# Reshaping an antibody Fv against a Bacteroidales transposase

The starting design was an antibody Fv set against a largely helical surface of an IS200/IS605 family transposase from Bacteroidales. All structures and outcomes here were computed, and none was measured in an experiment.

Target sequence: MSYVSSLYHIVFAPYQRMPVINNDNRHHLYRVLASEIQRDKSKALIIDGVQDHIHILLSLSPEIALSSLMRDIKSKSSVWMKSSGLFPLFKGWAKEYGAFSLSHSHKDAVYKYIENQQNHHSTTDLDTEFRRLVMKAGLRFYEG

Starting design: VH: EVTLKESGPALVKPTQTLTLTCTFSGFSDDSDYYAVGWIRQPPGKALEWLANILPNDRKYYNPSLKNRLTISKDTSKNQVVLTMTNMDPVDTATYYCARIDLPFEEVWGQGTMVTVSS VL: DIQMTQSPSSLSASVGDRVTITCLASEDIDNALAWYQQKPGKAPKLLIYAASFLSSGVPSRFSGSGSGTDYTLTISSLQPEDFATYYCQQMDFRSQTFGGGTKVEIK

Folding the sequences together gives this model.
Amino acid sequence: MSYVSSLYHIVFAPYQRMPVINNDNRHHLYRVLASEIQRDKSKALIIDGVQDHIHILLSLSPEIALSSLMRDIKSKSSVWMKSSGLFPLFKGWAKEYGAFSLSHSHKDAVYKYIENQQNHHSTTDLDTEFRRLVMKAGLRFYEG
Amino acid sequence: EVTLKESGPALVKPTQTLTLTCTFSGFSDDSDYYAVGWIRQPPGKALEWLANILPNDRKYYNPSLKNRLTISKDTSKNQVVLTMTNMDPVDTATYYCARIDLPFEEVWGQGTMVTVSS
Amino acid sequence: DIQMTQSPSSLSASVGDRVTITCLASEDIDNALAWYQQKPGKAPKLLIYAASFLSSGVPSRFSGSGSGTDYTLTISSLQPEDFATYYCQQMDFRSQTFGGGTKVEIK
Repeated sequence: MSYVSSLYHIVFAPYQRMPVINNDNRHHLYRVLASEIQRDKSKALIIDGVQDHIHILLSLSPEIALSSLMRDIKSKSSVWMKSSGLFPLFKGWAKEYGAFSLSHSHKDAVYKYIENQQNHHSTTDLDTEFRRLVMKAGLRFYEG
Repeated sequence: EVTLKESGPALVKPTQTLTLTCTFSGFSDDSDYYAVGWIRQPPGKALEWLANILPNDRKYYNPSLKNRLTISKDTSKNQVVLTMTNMDPVDTATYYCARIDLPFEEVWGQGTMVTVSS
Repeated sequence: DIQMTQSPSSLSASVGDRVTITCLASEDIDNALAWYQQKPGKAPKLLIYAASFLSSGVPSRFSGSGSGTDYTLTISSLQPEDFATYYCQQMDFRSQTFGGGTKVEIK
């Protein structure tokens, strides 16, 4: 028996970071994403966000590559958003996403960070937040 | 576990209004996250989408028929109702309702045949 | 209004054949496409959604591919239960147009 803990903080946004995820319908999208993640044998511990991006605390199954899961959930949810009529301004996801691994000891802090996204973004924009996450992960931020 | 049944008249005269009811039975995980659609199929012909009603009560209609169609839901009765005005013999078809659950699961009714003739 | 041109309108095939059905959209639908199977006297059954993803319980011999305006349903090894009519549907929330159908018959 193998014991695997594979936790990620995921961040991604609509094409051109357009604020198209309206507050009235955002939870329908989160349910779709959670269901798609579960079909890929993984678990979303929390999903939350604002009109122009989404955060996921992901428990990744050892049976699927992160890039494969991200491609699956983005392509399926993109078609769903375009067909549902709940997000009429949505034109697709941005190509880029952030995925930042974390230890189990940091799980609760990241969970609370994601849970507080509506309040957090009353004072901080996506560019600032994403740059901070990239730098904290020891990665070089690419301007373009 | 969720089943759908269409009900309404089998025969309608030209110019009359057709009212069809889609009744749900059984249980699903969460009924707040599904859409209901109506689709018809004339005998021997292709499927034609008519209308959808979404969880937030938003409605979308086939643009070529939108002046004739009204879709509504009655959550207290587990029903979705389609009304189609000014029926014509070309509207003779089997009418289906379908429930679209997340993620992209569909349950269809068996369909009900509506004949429009004098 | 997005028009869906489905071809061929019918085909004859033998058990074990590879069958290909195409659907052409009048404009880019960005993978917002479903495939259905319908047997006589029955309601349609969803096979493929989002152009390439199999619906629950659909055998792996069915596959969907394509992008933009051109989409394909493939049955890799036709089985006796696969003789049916197949429809594509574009899934844009404003209009959900079906193709004309492809009847797959036994040779």

Numbering is sequential along each chain. Binder residues carry VH or VL, and unprefixed residues are the target's.

CDR-H3 lay at the centre, with VH Leu102 and VH Phe104 against a hydrophobic patch of Val32, Val79 and Trp80, and VH Glu105 paired with Arg39. VL lined the stretch from Ser75 to Ser83, while CDR-H2 reached the loop at Gly85 and Leu86.

## Step 1: VH P103L and VL N31D/F93A

This variant scored below the starting design, which remained the incumbent. VH Pro103 had rested on Ser35 and Arg39, VL Asn31 had grazed Val79, and VL Phe93 had covered Ser83, Gly85 and Pro88. Alanine may have sacrificed that cover, but the new pose was too uncertain to tell.

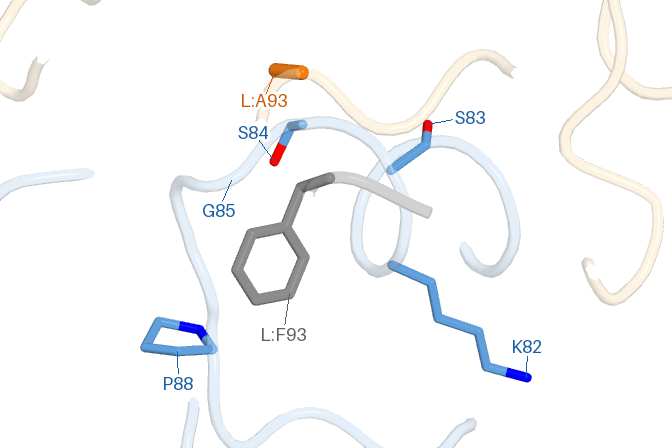
VL F93A near Ser83, Gly85 and Pro88, with the old side chain gray, the new one orange and target residues blue. Only one of the repeated predictions is pictured each time, with dashes for its possible hydrogen bonds; the description keeps to bonds found in a majority of the models.

## Step 2: VH F104Q and VL D30I/N31R

A much weaker binder was expected from these substitutions. They removed the ring lying on Val79 and Trp80 and the carboxylate paired with Lys82, and put arginine near Val79. Either loss could have mattered, though no reliable pose emerged.

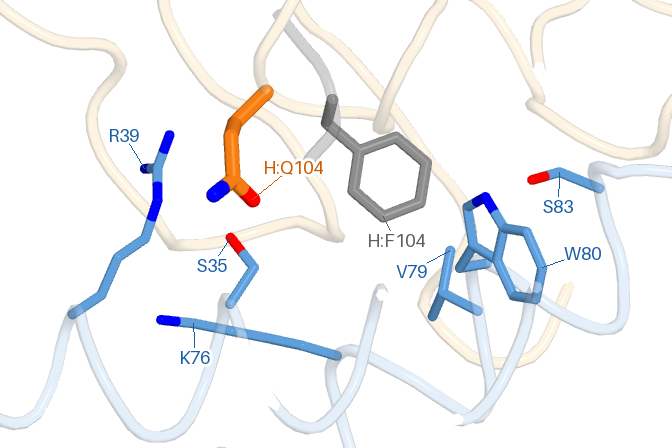
VH F104Q near Val79 and Trp80, overlaid on the earlier pose.

## Step 3: VH Y60S

This substitution alone scored far below the incumbent. VH Tyr60 had lain against Gly85 and hydrogen-bonded to its backbone. The variant could not be placed with confidence, but serine may have been too small to support this edge of the interface.

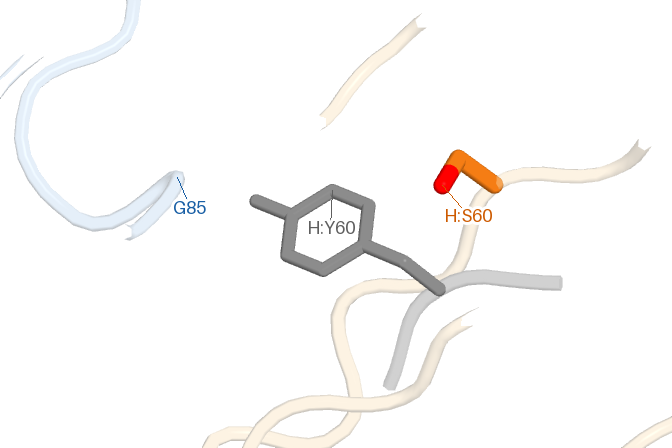
VH Y60S beside Gly85.

## Step 4: VH F104W and VL F53Q/M91N

The result was expected to be a far weaker binder. Tryptophan enlarged the ring facing Val79 and Trp80, glutamine replaced the ring on Ser75 and Lys76, and asparagine replaced a methionine that skimmed Lys82 and Ser83. Without a dependable pose, crowding could not be told apart from lost packing.

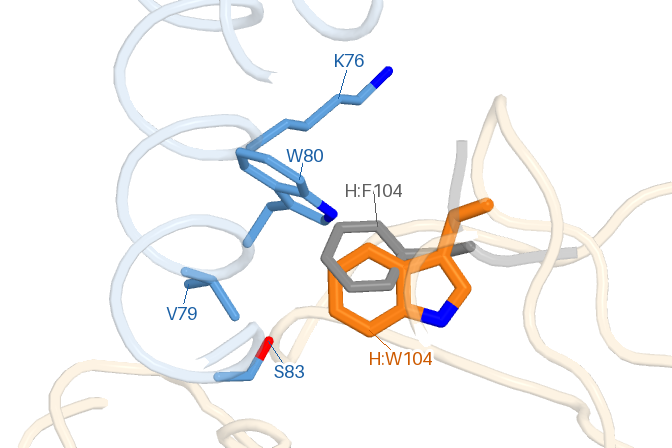
VH F104W near Val79 and Trp80, superimposed on the earlier pose.

## Step 5: VH D30G/N56I/L102V and VL N31R

Together these scored far below the starting design. VH Asp30 had touched Arg31, VH Asn56 had hydrogen-bonded to Asn25, and VH Leu102 had met Val32 and Trp80. An isoleucine side chain cannot make that hydrogen bond, but the new contacts were unresolved and no single cause stood out.

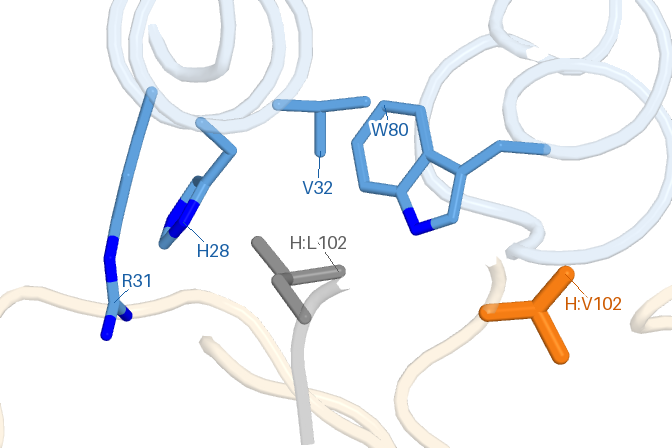
VH L102V near Val32 and Trp80, laid onto the earlier pose.

## Step 6: VH L102G

Glycine scored above the starting design and was carried forward. It gave up leucine's packing on Val32 and only brushed Trp80, while its neighbours rearranged: VH Pro103 moved from Arg39 to Trp80, and VH Phe104 did the reverse. Glycine's flexibility may have let the loop settle differently.

VH Pro55 also gained Leu86. VH Tyr60 lost its hydrogen bond, suggesting that this bond alone did not explain step 3.

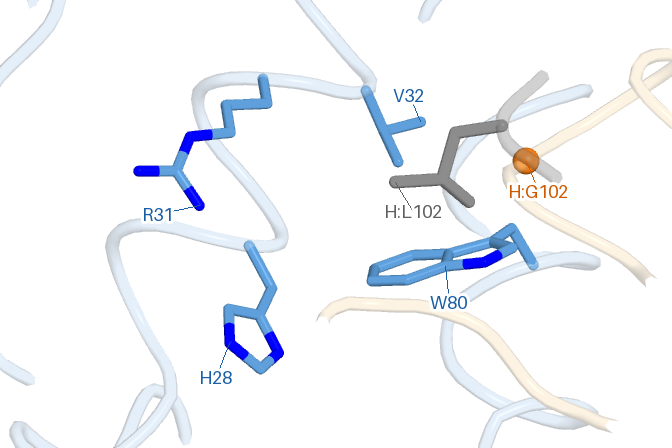
VH L102G beside Val32 and Trp80.

## Step 7: VH R58E and VL F53R/S56Q

Against the new incumbent, this set scored far lower. VH Arg58 had hydrogen-bonded to the Gly85 backbone, VL Phe53 had covered Asp72, Ser75 and Lys76, and VL Ser56 had just reached Arg39. Trading a ring for a positive charge beside Lys76 may have been costly, although the pose was uncertain.

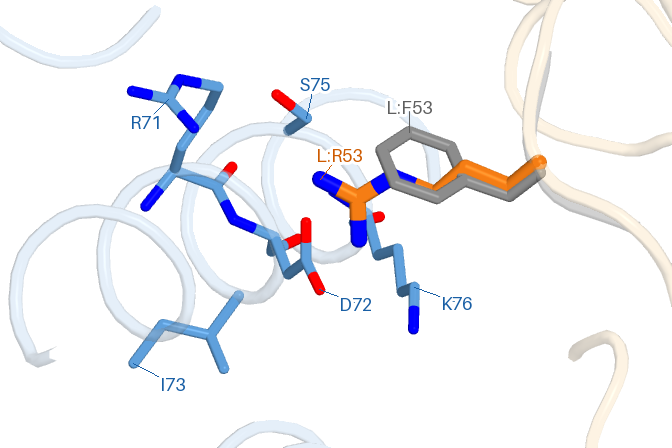
VL F53R near Asp72, Ser75 and Lys76, overlaid on the earlier pose.

## Step 8: VH S31D/D32G/G102E/P103L

This variant was expected to be a stronger binder and became the incumbent. VH Glu102 formed a salt bridge with Arg31 and lay against Val32 and Trp80, a mixed site plausibly suited to a charged tip on a short hydrocarbon stem. VH Leu103 traded proline's contacts with Val32 and Trp80 for Ser35 and Arg39, its backbone hydrogen-bonding to the latter.

The pose shifted, bringing VH Tyr33 onto Ser84 and Leu86 and VH Phe104 onto Val79. VH Asp31 and VH Gly32 made little or no contact, but individual contributions were not isolated.

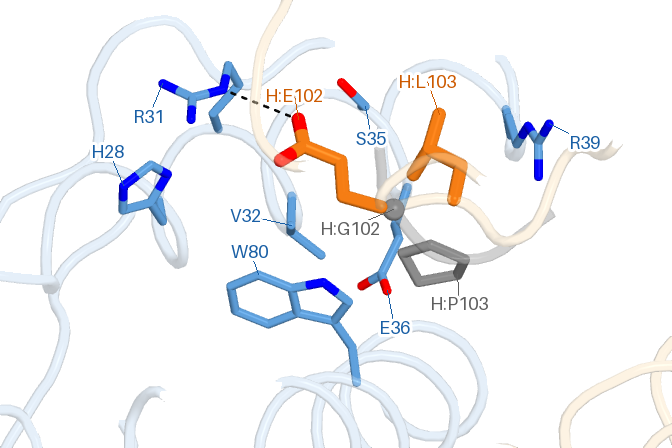
VH G102E/P103L among Arg31, Val32, Ser35, Arg39 and Trp80.

## Step 9: VH R58N and VL N31I/S52R

These substitutions scored above the incumbent, and all were kept. VL Ile31 packed against Ser75 and Val79, where asparagine had only grazed the valine. Unlike the serine it replaced, VL Arg52 reached the target, forming a salt bridge with Asp72 despite the like charge of nearby Arg71. VH R58N gave up a faint touch on Leu86. Either VL substitution could have contributed to the gain.

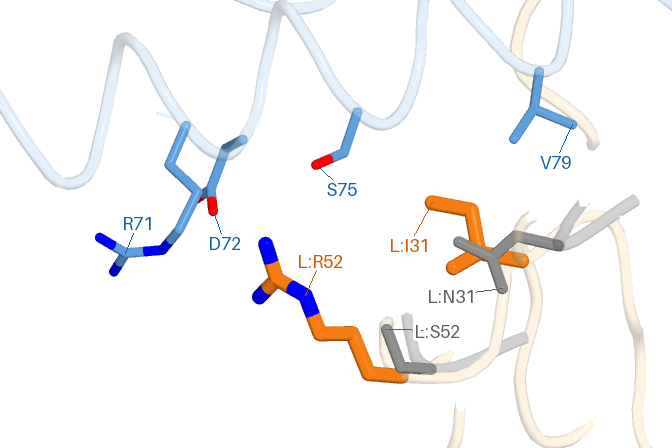
VL N31I/S52R beside Arg71, Asp72, Ser75 and Val79.

## Step 10: VH E102F and VL I31D/F93P

The expected result was a much weaker binder. VH Phe102 kept the packing on Val32 and Trp80 but could not pair with Arg31, which took VH Asp31 as its partner instead. VL Asp31 scarcely reached Val79, and VL Pro93, lacking a backbone NH, touched Lys82 and Ser83 without the former hydrogen bond to Ser83. The replacement contacts apparently did not compensate.

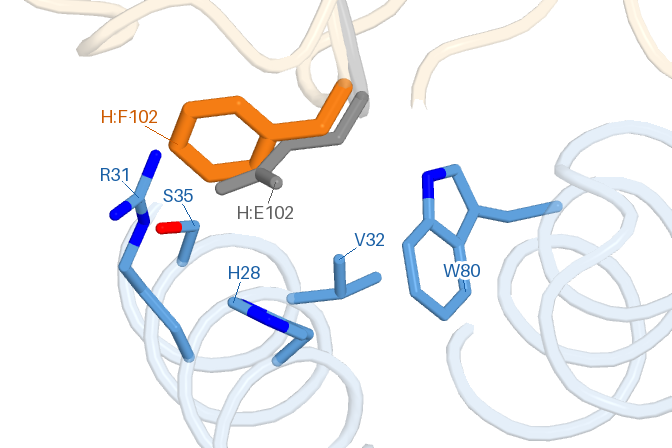
VH E102F against Arg31, Val32 and Trp80.

## Step 11: VL F93A

On its own, this substitution scored below the incumbent. The residue's backbone hydrogen bond moved from Ser83 to Lys82. VL Asp92 lost Ser83, and VL Arg94 lost both Gly85 and its hydrogen bond to the Lys82 backbone. Phenylalanine therefore seemed to help position its CDR-L3 neighbours.

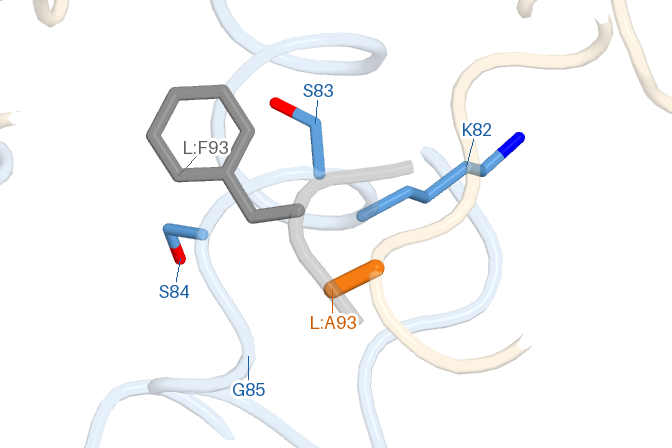
VL F93A near Lys82, Ser83 and Gly85, with the old binder laid onto the new pose.

## Step 12: VH E102P/L103I and VL F93S

This combination scored far below the incumbent. Proline removed the charge facing Arg31, isoleucine altered the shape resting on Ser35 and Arg39, and serine removed the CDR-L3 ring. Both loops may have been disturbed, but no trustworthy pose was available to show it.

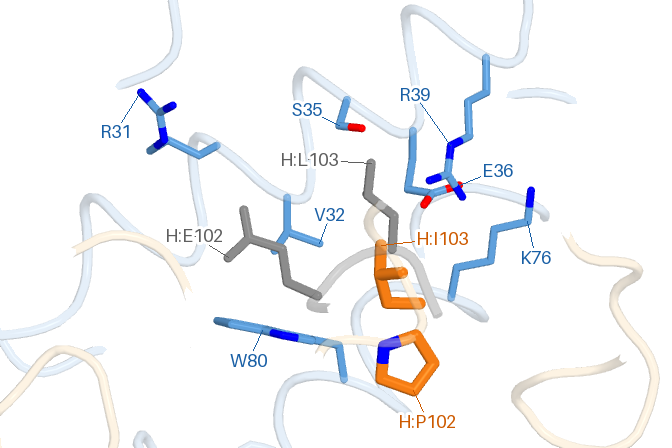
VH E102P/L103I near Arg31, Ser35, Arg39 and Trp80.

## Step 13: VH L54D/N56P and VL F93L/R94E

A far weaker binder was expected here. VH Leu54 and VH Asn56 had only skimmed Ser84 and Leu86, whereas VL Phe93 and VL Arg94 had hydrogen-bonded to the target backbone. Glutamate's side chain cannot donate a hydrogen bond as arginine's can, a possible cause that the uncertain pose left open.

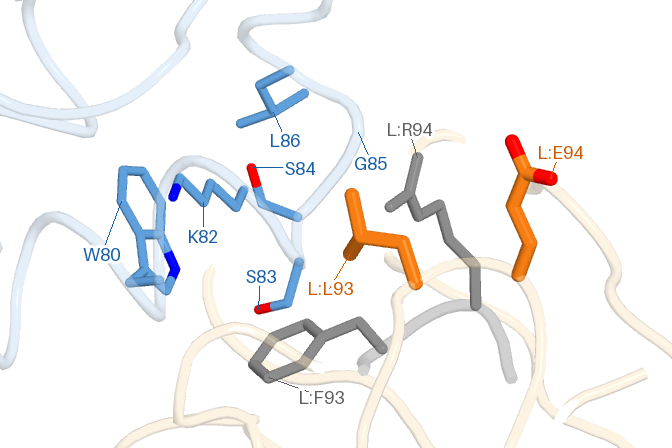
VL F93L/R94E near Lys82, Ser83 and Gly85, superimposed on the earlier pose.

## Step 14: VH E105R and VL I31N/F93A

The variant scored below the incumbent. VH Arg105 lost glutamate's salt bridge with Arg39, consistent with repulsion between like charges. VL Asn31 gave up most of isoleucine's packing, and the neighbours of VL Ala93 lost the same contacts as in step 11.

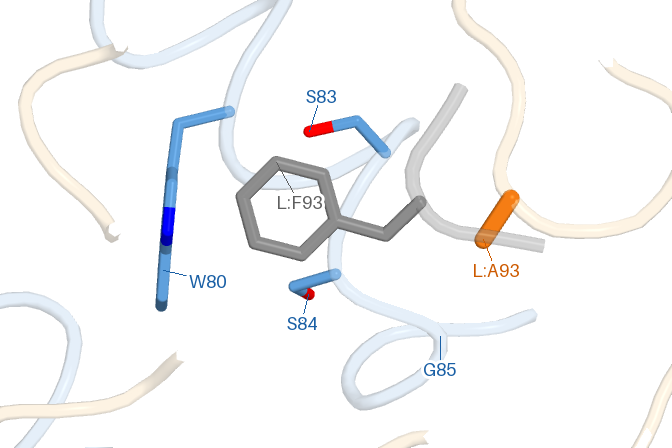
VL F93A beside Ser83, Ser84 and Gly85.

## The final design and what the target wants

The best design came from step 9 and scored far above the start, with a confidently predicted interface. It carried VH S31D/D32G/R58N/L102E/P103L and VL N31I/S52R.

Final design: VH: EVTLKESGPALVKPTQTLTLTCTFSGFSDDDGYYAVGWIRQPPGKALEWLANILPNDNKYYNPSLKNRLTISKDTSKNQVVLTMTNMDPVDTATYYCARIDELFEEVWGQGTMVTVSS VL: DIQMTQSPSSLSASVGDRVTITCLASEDIDIALAWYQQKPGKAPKLLIYAARFLSSGVPSRFSGSGSGTDYTLTISSLQPEDFATYYCQQMDFRSQTFGGGTKVEIK

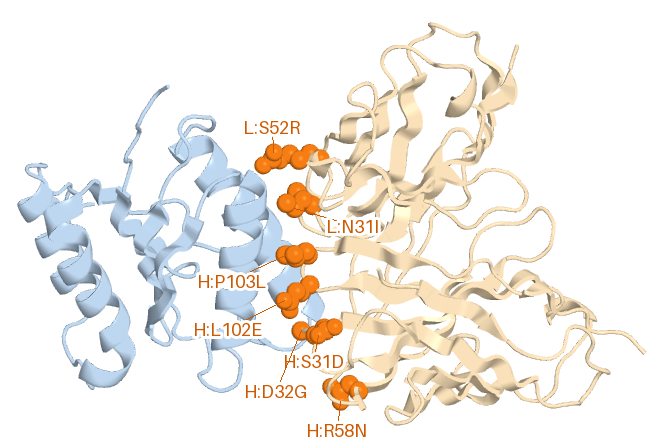
The final complex, with the target pale blue, the binder pale orange and side chains that differ from the start as orange spheres.

The predictions favored a hydrophobic centre ringed by complementary charges. Nonpolar packing came from VH Phe104 on Val79 and Trp80, VH Leu103 on Ser35 and Arg39, VL Ile31 on Ser75 and Val79, and VL Phe53 on Asp72, Ser75 and Lys76. Acids at VH 102, VH 105 and VL 30 met Arg31, Arg39 and Lys82 respectively, while VL Arg52 met Asp72.

They also favored keeping VH Tyr60 and VL Phe93, where single substitutions by small residues scored lower, along with VL Arg94 against the target backbone. On the less certain evidence of combined substitutions, the changes to avoid were polar residues at the packing positions and the removal or reversal of paired charges.